Mutating a minibinder against YlbF

The target is the cell fate regulator YlbF (YheA/YmcA/DUF963 family) from Halanaerobacter jeridensis.

Target sequence: MSLEAKAENLADAIANSSEFEELKDAEAKLEENEEAQSIMQKFQSKQQQVQMMQQTGQEIDEDVKEELQSLRSEMQDNDVISELMSKQQEFNKIMEEVNNVLSTAIQGEEEDCGHDHGGCAGGCC

Starting binder sequence: NPSEKILRRARARRTLQRLLMFFQFEIIMIKIDGGGGEEAKEKIRKKKQIMELMQLVLSIIFRR

The two are predicted to dock like this:
């Protein structure tokens, strides 16, 4: 089996995972919720502003930090958005596992990539 | 049904693109919370590796 065919099998396994399916379901709920969409538009706009500031070497001042923290809280308080973020975290876990496998195979054993420091607790996040 | 397959791929692409946007936001928040500390730099490096892997998966799944 060619390397390309094996890569396609991996991509298919990722796309067919329950984690990705649940992520798509949460995304669909977001598209049906006007309040969540409004918050997401603010999020996208602010993120673009900050990325421009960082590309020009500008520091993020205290007012912008407060806006980002307030936006984060607003997103966490919205049930639809917080569910989406939770499903994103679950999907991120499988992508980290895939990345660790690939990194170990290419670079060899660096420091036990993917090894927990004290179990699967938040220390990995 | 080809039309349904096209729609499923478009929805999957949108889902992954939004996820990448959230990753970029998390990187910004790590910089705000941790500044330029060594632990914060390592977290950002790992997230960027995951973002690149997701973009590669996107290109494999969703090329014509």
């Amino acid at each position: 089996m060619s390397l390309e065919a094996k890569a396609e099998n991996l991509a298919d396994a990722i796309a067919n995972s329950s984690e990705f399916e649940e992520l798509k379901d949460a995304e669909a709920k977001l598209e049906e919720n006007e309040e969540a969409q409004s918050i997401m538009q603010k999020f996208q706009s602010k993120q673009q502003q900050v990325q421009m500031m960082q590309q020009t070497g500008q520091e993020i001042d205290e007012d912008v930090k407060e806006e980002l923290q307030s936006l984060r809280s607003e997103m966490q308080d919205n049930d639809v958005i917080s569910e989406l973020m939770s499903k994103q975290q679950e999907f991120n876990k499988i992508m980290e596992e895939v990345n660790n496998v690939l990194s170990t195979a290419i670079q060899g054993e660096e420091e036990d990539c993917g090894h927990d420091h004290g179990g699967c607790a938040g220390g990995c996040c | 049904n080809p039309s349904e397959k096209i729609l499923r791929r478009a929805r999957a692409r949108r889902t992954l693109q939004r996820l990448l946007m959230f990753f970029q936001f998390e990187i910004i928040m790590i910089k705000i919370d941790g500044g330029g500390g060594e632990e914060a730099k390592e977290k950002i490096r790992k997230k960027k590796q995951i973002m690149e892997l997701m973009q590669l998966v996107l290109s494999i799944i969703f090329r014509r």

All structures and binding changes here are computed predictions, and none is measured in the lab.

Looking at F22L/I28T, the predicted binding verdict is neutral, so the starting design remains the reference. In the binder's first helix, Phe22 lies among target Met40, Phe43, Met75, Leu84, Met85 and Gln88. The smaller leucine reaches only Leu84 and Gln88. Binder Thr28 trades contact with target Val50 for a hydrogen bond to Gln47, which may help offset the loss.

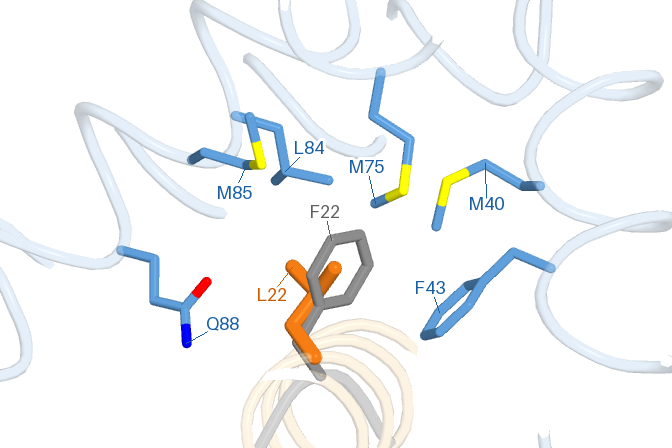
F22L beside target Phe43, Leu84 and Gln88, with the old side chain gray, the new one orange and target residues blue. These views use one predicted model apiece and draw its polar contacts as dashes; only those that persist from model to model count as bonds in the text.

All told, the A12V/F22M/I60A variant is predicted to bind no differently and is not kept. Flexible methionine at binder position 22 retains much of the ring's pocket, including target Phe43, Met75 and Met85. Binder Val12 only grazes target Phe20, and Ala60, in the second helix, only grazes Ala11. These looser contacts appear tolerable together.

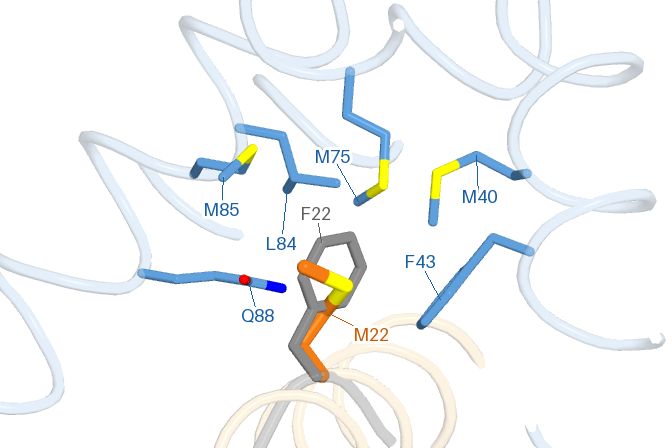
F22M among target Met40, Phe43, Met75 and Met85.

Flagging I28A/K31P/I32V: probably far looser than the reference. Late in the first helix, binder Ala28 hardly reaches target Val50, and Val32 loses Lys65 and Leu68. Binder Lys31 had little contact to lose, but proline lacks the backbone hydrogen that a helix needs. Distortion there could explain why binder Asp33 also loses its salt bridge to target Arg72.

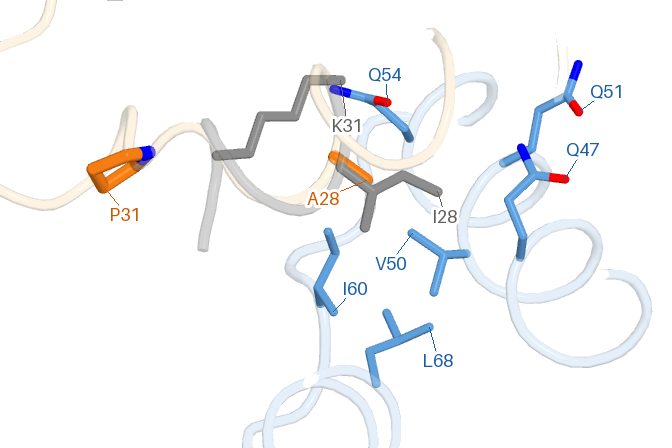
I28A and K31P near target Val50, Gln54 and Leu68.

Predicted affinity following R8E turns out higher, and this variant becomes the reference. Binder Arg8, early in the first helix, has no lasting contact with the target. Glutamate forms a salt bridge with target Lys24, which seems to outweigh the like charge of target Glu21 nearby. Binder Phe25 also gains contact with target Leu68 and Met75.

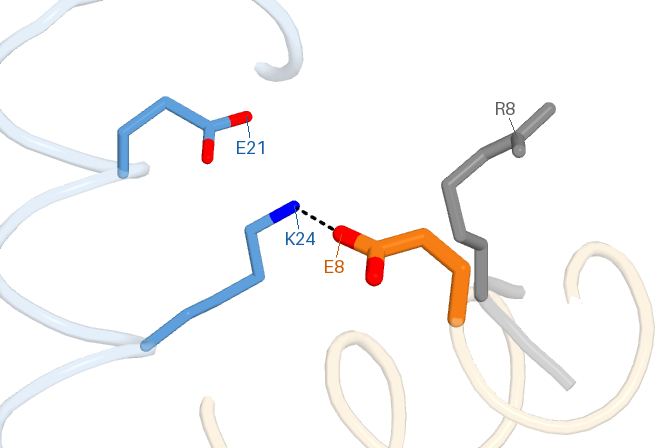
R8E beside target Glu21 and Lys24.

The L19A/I50K/V57Y variant, modelled in complex with the target, is seemingly a much weaker binder. Binder Ala19 loses the leucine's contact with target Phe91. In the second helix, Lys50 gains a salt bridge to target Glu96 but leaves Asn99, and bulky Tyr57 meets target Leu102 instead of Ala11 and Ile14. The bridge from binder Glu8 to target Lys24 also breaks. Disturbed hydrophobic packing plausibly costs more than the new charge pair returns.

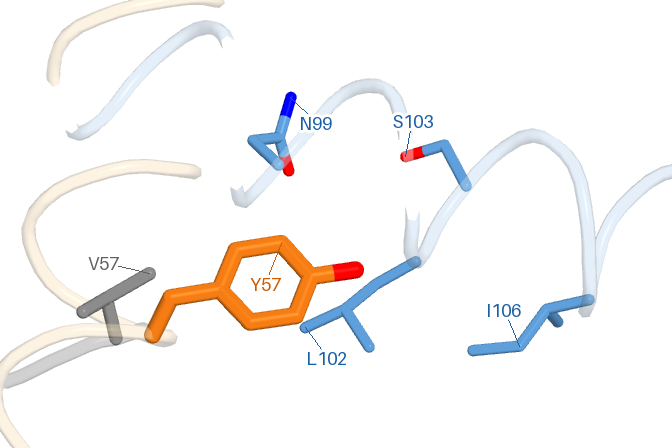
V57Y near target Asn99, Leu102 and Ile106, with the old binder laid onto the new pose.

Looking at F23L/I28T, the predicted verdict is favorable, and both mutations join R8E in the reference. Binder Leu23 draws back from target Asn92, and Thr28 only brushes Val50 and its neighbors. These lighter contacts do not explain the gain. It may arise farther along the helix, where binder Thr15 now hydrogen bonds to target Glu27 and Arg11 rests against Lys24.

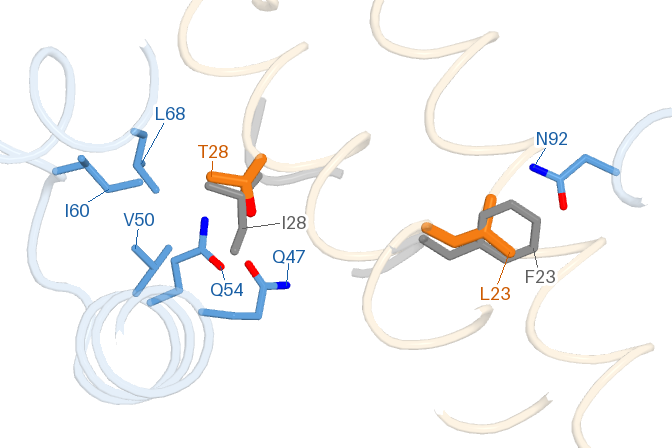
I28T and F23L with target Val50, Gln54, Leu68 and Asn92.

All told, the M29Q/L53K variant is expected to bind far more weakly. Binder Met29 lies across target Leu68, Gln69 and Arg72, whereas glutamine keeps only a hydrogen bond to Gln69. Binder Lys53 leaves target Met95 and Val98, touching Leu102 and hydrogen bonding to Asn99. Both helices exchange nonpolar packing for polar bonds, apparently a poor trade.

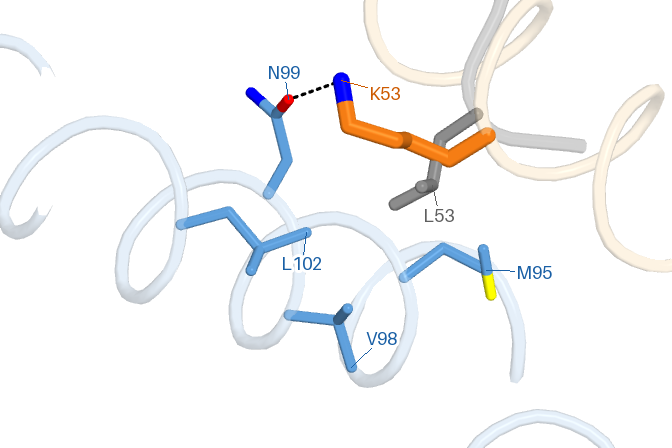
L53K among target Met95, Val98, Asn99 and Leu102.

Flagging R11H/I50V/R64A: probably looser than the reference. Binder His11 gives up the arginine's salt bridge to target Asp25 and its hydrogen bond to the Lys24 backbone. At the binder's tail, Ala64 loses target Glu8 and a salt bridge to Asp12. Binder Val50 still meets target Glu96 and adds Met95, so the lost charge pairs are the likelier cause.

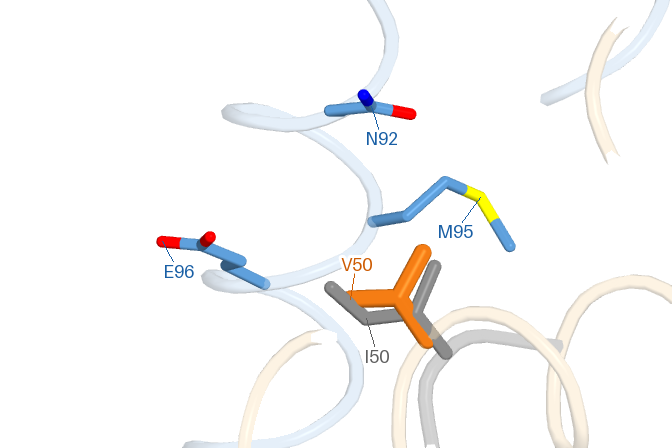
I50V beside target Asn92, Met95 and Glu96.

Predicted affinity following I50L turns out unchanged, and the reference keeps isoleucine. Leucine at this second-helix position touches target Asn92 and Met95 as well as Glu96. It is equally large and similarly hydrophobic, and its wider contact brings no evident benefit.

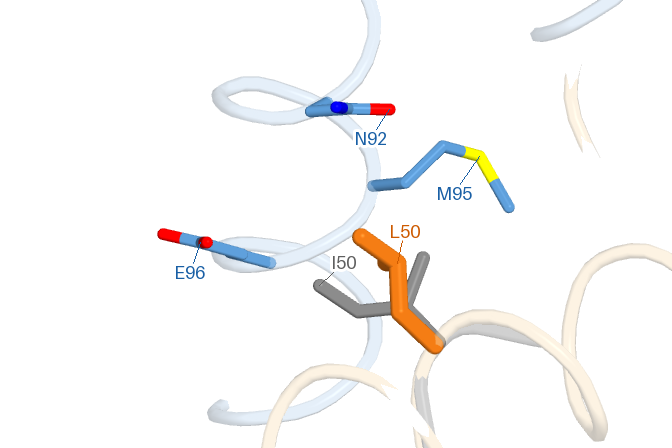
I50L beside target Asn92, Met95 and Glu96.

The K31P/V57E variant, modelled with the target, is seemingly a weaker binder. Proline again interrupts the binder's first helix and removes a faint contact with target Gln54. Binder Glu57 keeps the valine's contact with target Ala11 and adds Ile14, but brings a charge to a nonpolar patch. Either mutation could be responsible.

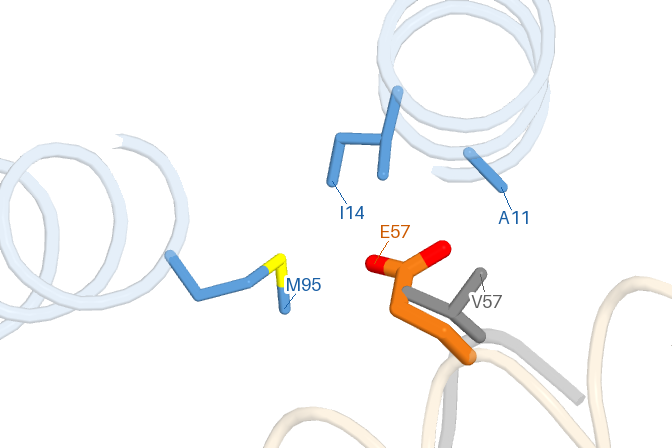
V57E near target Ala11, Ile14 and Met95.

Looking at T15N/F25S/T28Q, the predicted verdict is strongly unfavorable. Binder Phe25 spans target Phe43, Gln47, Leu68 and Arg72, while serine keeps just Phe43 and a hydrogen bond to Arg72. Binder Asn15 loses target Leu23 and the hydrogen bond to Glu27. Binder Gln28 bonds to target Gln47, but this probably cannot replace so much nonpolar surface.

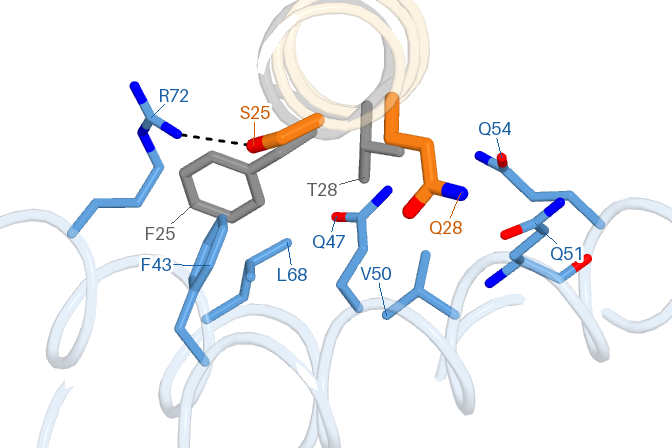
F25S and T28Q among target Phe43, Gln47, Leu68 and Arg72.

All told, the K31R variant is predicted to bind no differently and is set aside. Arginine, like lysine, only skims target Gln54, as suits a position at the interface edge. A distant new salt bridge from binder Arg63 to target Glu8 makes no apparent difference.

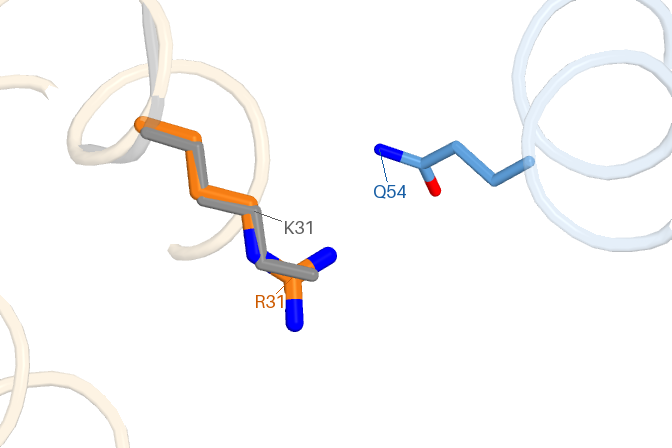
K31R beside target Gln54.

Flagging T15Q/R18Y/I61V: probably looser than the reference. Binder Gln15 loses target Phe20 and Leu23 and the hydrogen bond to Glu27. Binder Tyr18 gives up a salt bridge to target Glu27, though it gains Leu30, Met40 and a hydrogen bond to Glu31. Binder Val61 settles against target Ala11. Binder Leu16 also leaves target Phe91, so poorer packing around position 15 may be the cost.

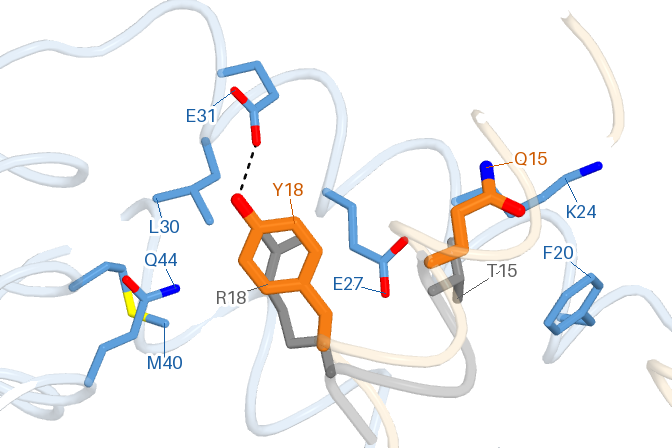
R18Y and T15Q with target Phe20, Lys24, Glu27 and Glu31.

Predicted affinity following K46R turns out unchanged, and lysine stays. In the second helix, binder Lys46 makes only glancing contact with target Glu96, and arginine makes none that lasts. The charge is conserved and little is lost.

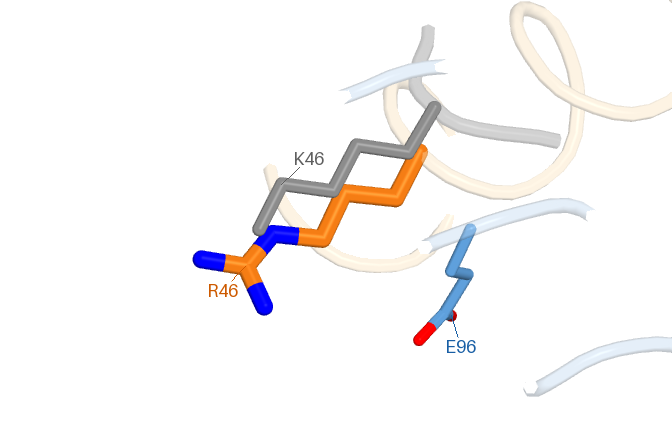
K46R near target Glu96.

The D33E variant, modelled in the complex, is seemingly no different as a binder and is not adopted. At the end of the first helix, the longer acid preserves the salt bridge to target Arg72 and adds a hydrogen bond to Gln69, while binder Arg11 slips off target Lys24. Either acid appears to serve.

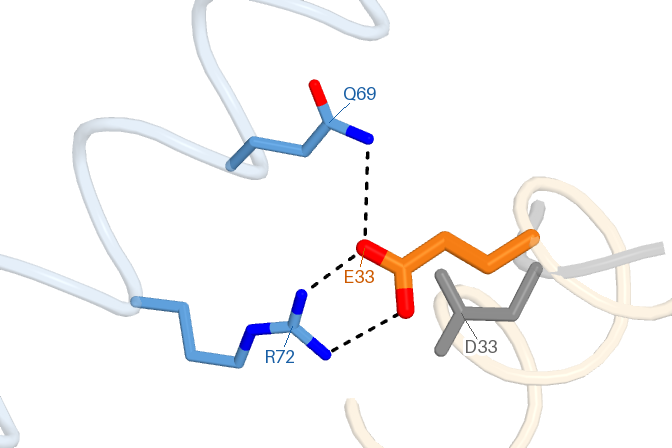
D33E beside target Gln69 and Arg72.

Looking at T15I/L23Y/R64Q, the predicted verdict is unfavorable. Binder Ile15 keeps the threonine's neighbors but has no hydroxyl to bond with target Glu27. Binder Gln64 loses the salt bridge to target Asp12, and binder Glu26 loses a hydrogen bond to target Gln89. Binder Tyr23 gains packing and a hydrogen bond with target Asn92, seemingly too little to compensate.

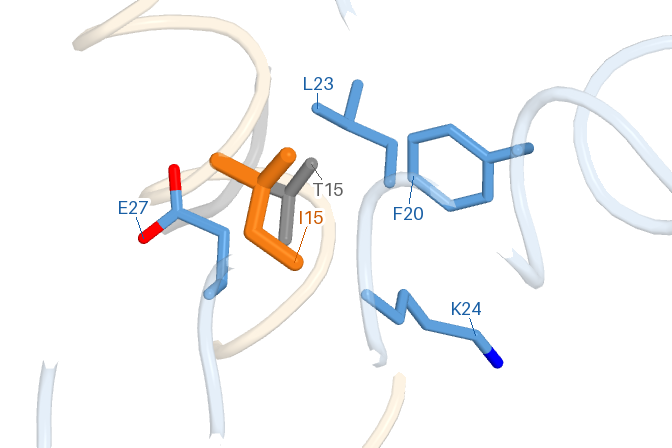
T15I among target Phe20, Leu23, Lys24 and Glu27.

All told, the F22L/K31R/L53V variant is expected to bind more weakly. Binder Leu22 loses target Met40, Met75 and Met85, and Val53 loses Val98. Binder Arg31 still skims target Gln54 and was neutral alone. F22L was tolerated in an earlier combination, so the cost may come from L53V or from shrinking both hydrophobic side chains at once.

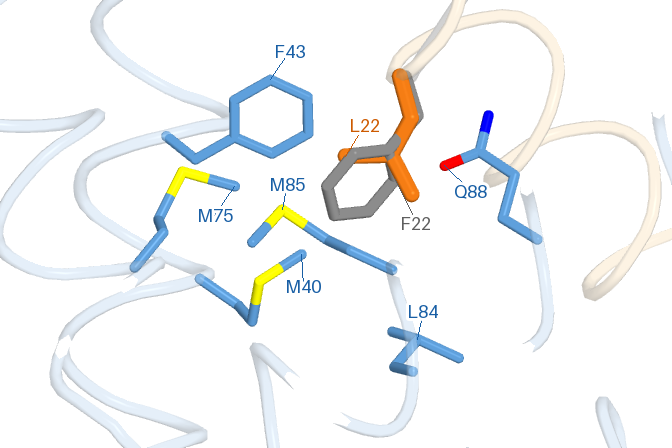
F22L among target Met40, Phe43, Met75 and Gln88.

Flagging R18Q: probably indistinguishable from the reference, which keeps arginine. Glutamine at this first-helix position loses the salt bridge to target Glu27 and only brushes that residue, Met40 and Leu84. The bridge therefore seems dispensable.

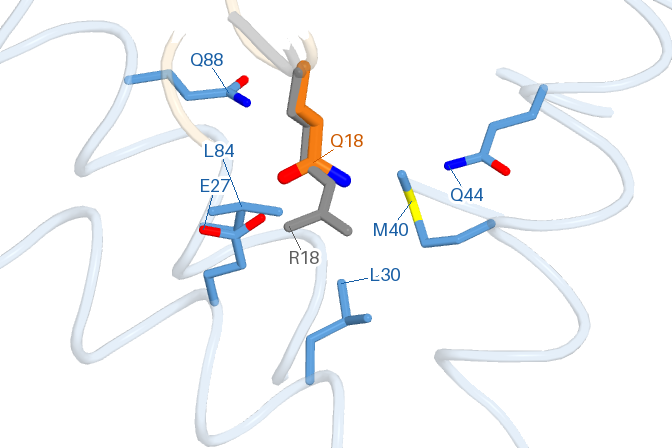
R18Q near target Glu27, Met40 and Leu84.

Predicted affinity following M21E/I32V/M54T turns out higher, and all three mutations are carried forward. Binder Glu21 keeps the methionine's contact with target Phe43 and adds hydrogen bonds to Gln44 and, through backbone, Gln47. Binder Val32 keeps target Lys65 and swaps Leu68 for Gln69. Binder Thr54 leaves target Phe91 and only grazes Met95. The new hydrogen bonds are a plausible source of the gain, though no variant isolates them.

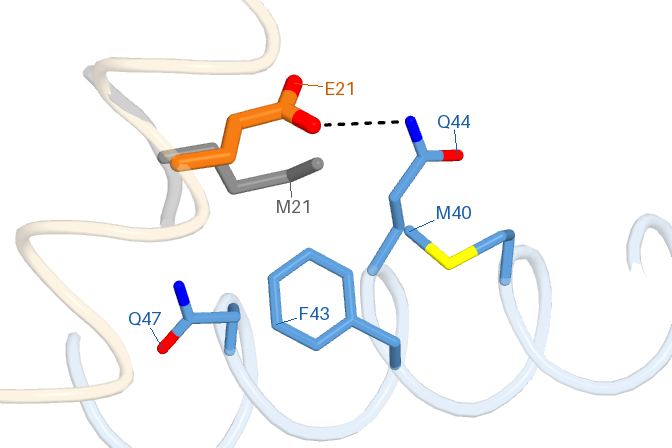
M21E among target Phe43, Gln44 and Gln47.

This last variant, R8E/M21E/F23L/I28T/I32V/M54T relative to the start, is the best overall. Its interface is modelled with confidence, and it is predicted to bind far better than the starting design.

Final binder sequence: NPSEKILERARARRTLQRLLEFLQFEITMIKVDGGGGEEAKEKIRKKKQIMELTQLVLSIIFRR

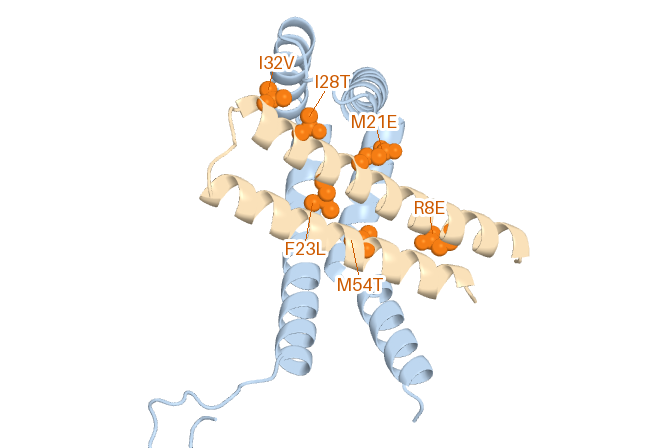
The whole final complex, with the target pale blue, the binder pale orange and the side chains that differ from the start as orange spheres.

The predictions favor a hydrophobic core on the binder's first helix, with Leu16 and Leu19 against target Phe91, Phe22 and Phe25 around Phe43 and Met75, and Met29 across Leu68. Position 22 can tolerate methionine or leucine in some combinations. At position 15 they favor threonine beside target Phe20 and Leu23, since every variant replacing it is predicted to be weaker. On the second helix, they favor isoleucine or leucine at 50 and leucine at 53, against target Met95 and Val98.

Around this core, the predictions favor matched polar partners. The clearest case is glutamate at binder position 8, facing target Lys24. Others are an acid at 33 for target Arg72, arginine at 64 for target Asp12 and possibly glutamate at 21 for target Gln44. Binder positions 18, 31 and 46 accept the polar swaps tried singly.

The predictions argue against proline at binder position 31, small or polar replacements at 19, 25, 29 and 53, and bulky or charged residues at 57, although these were tried only in combinations. A new hydrogen bond or salt bridge seems most useful to this target when the hydrophobic core stays in place.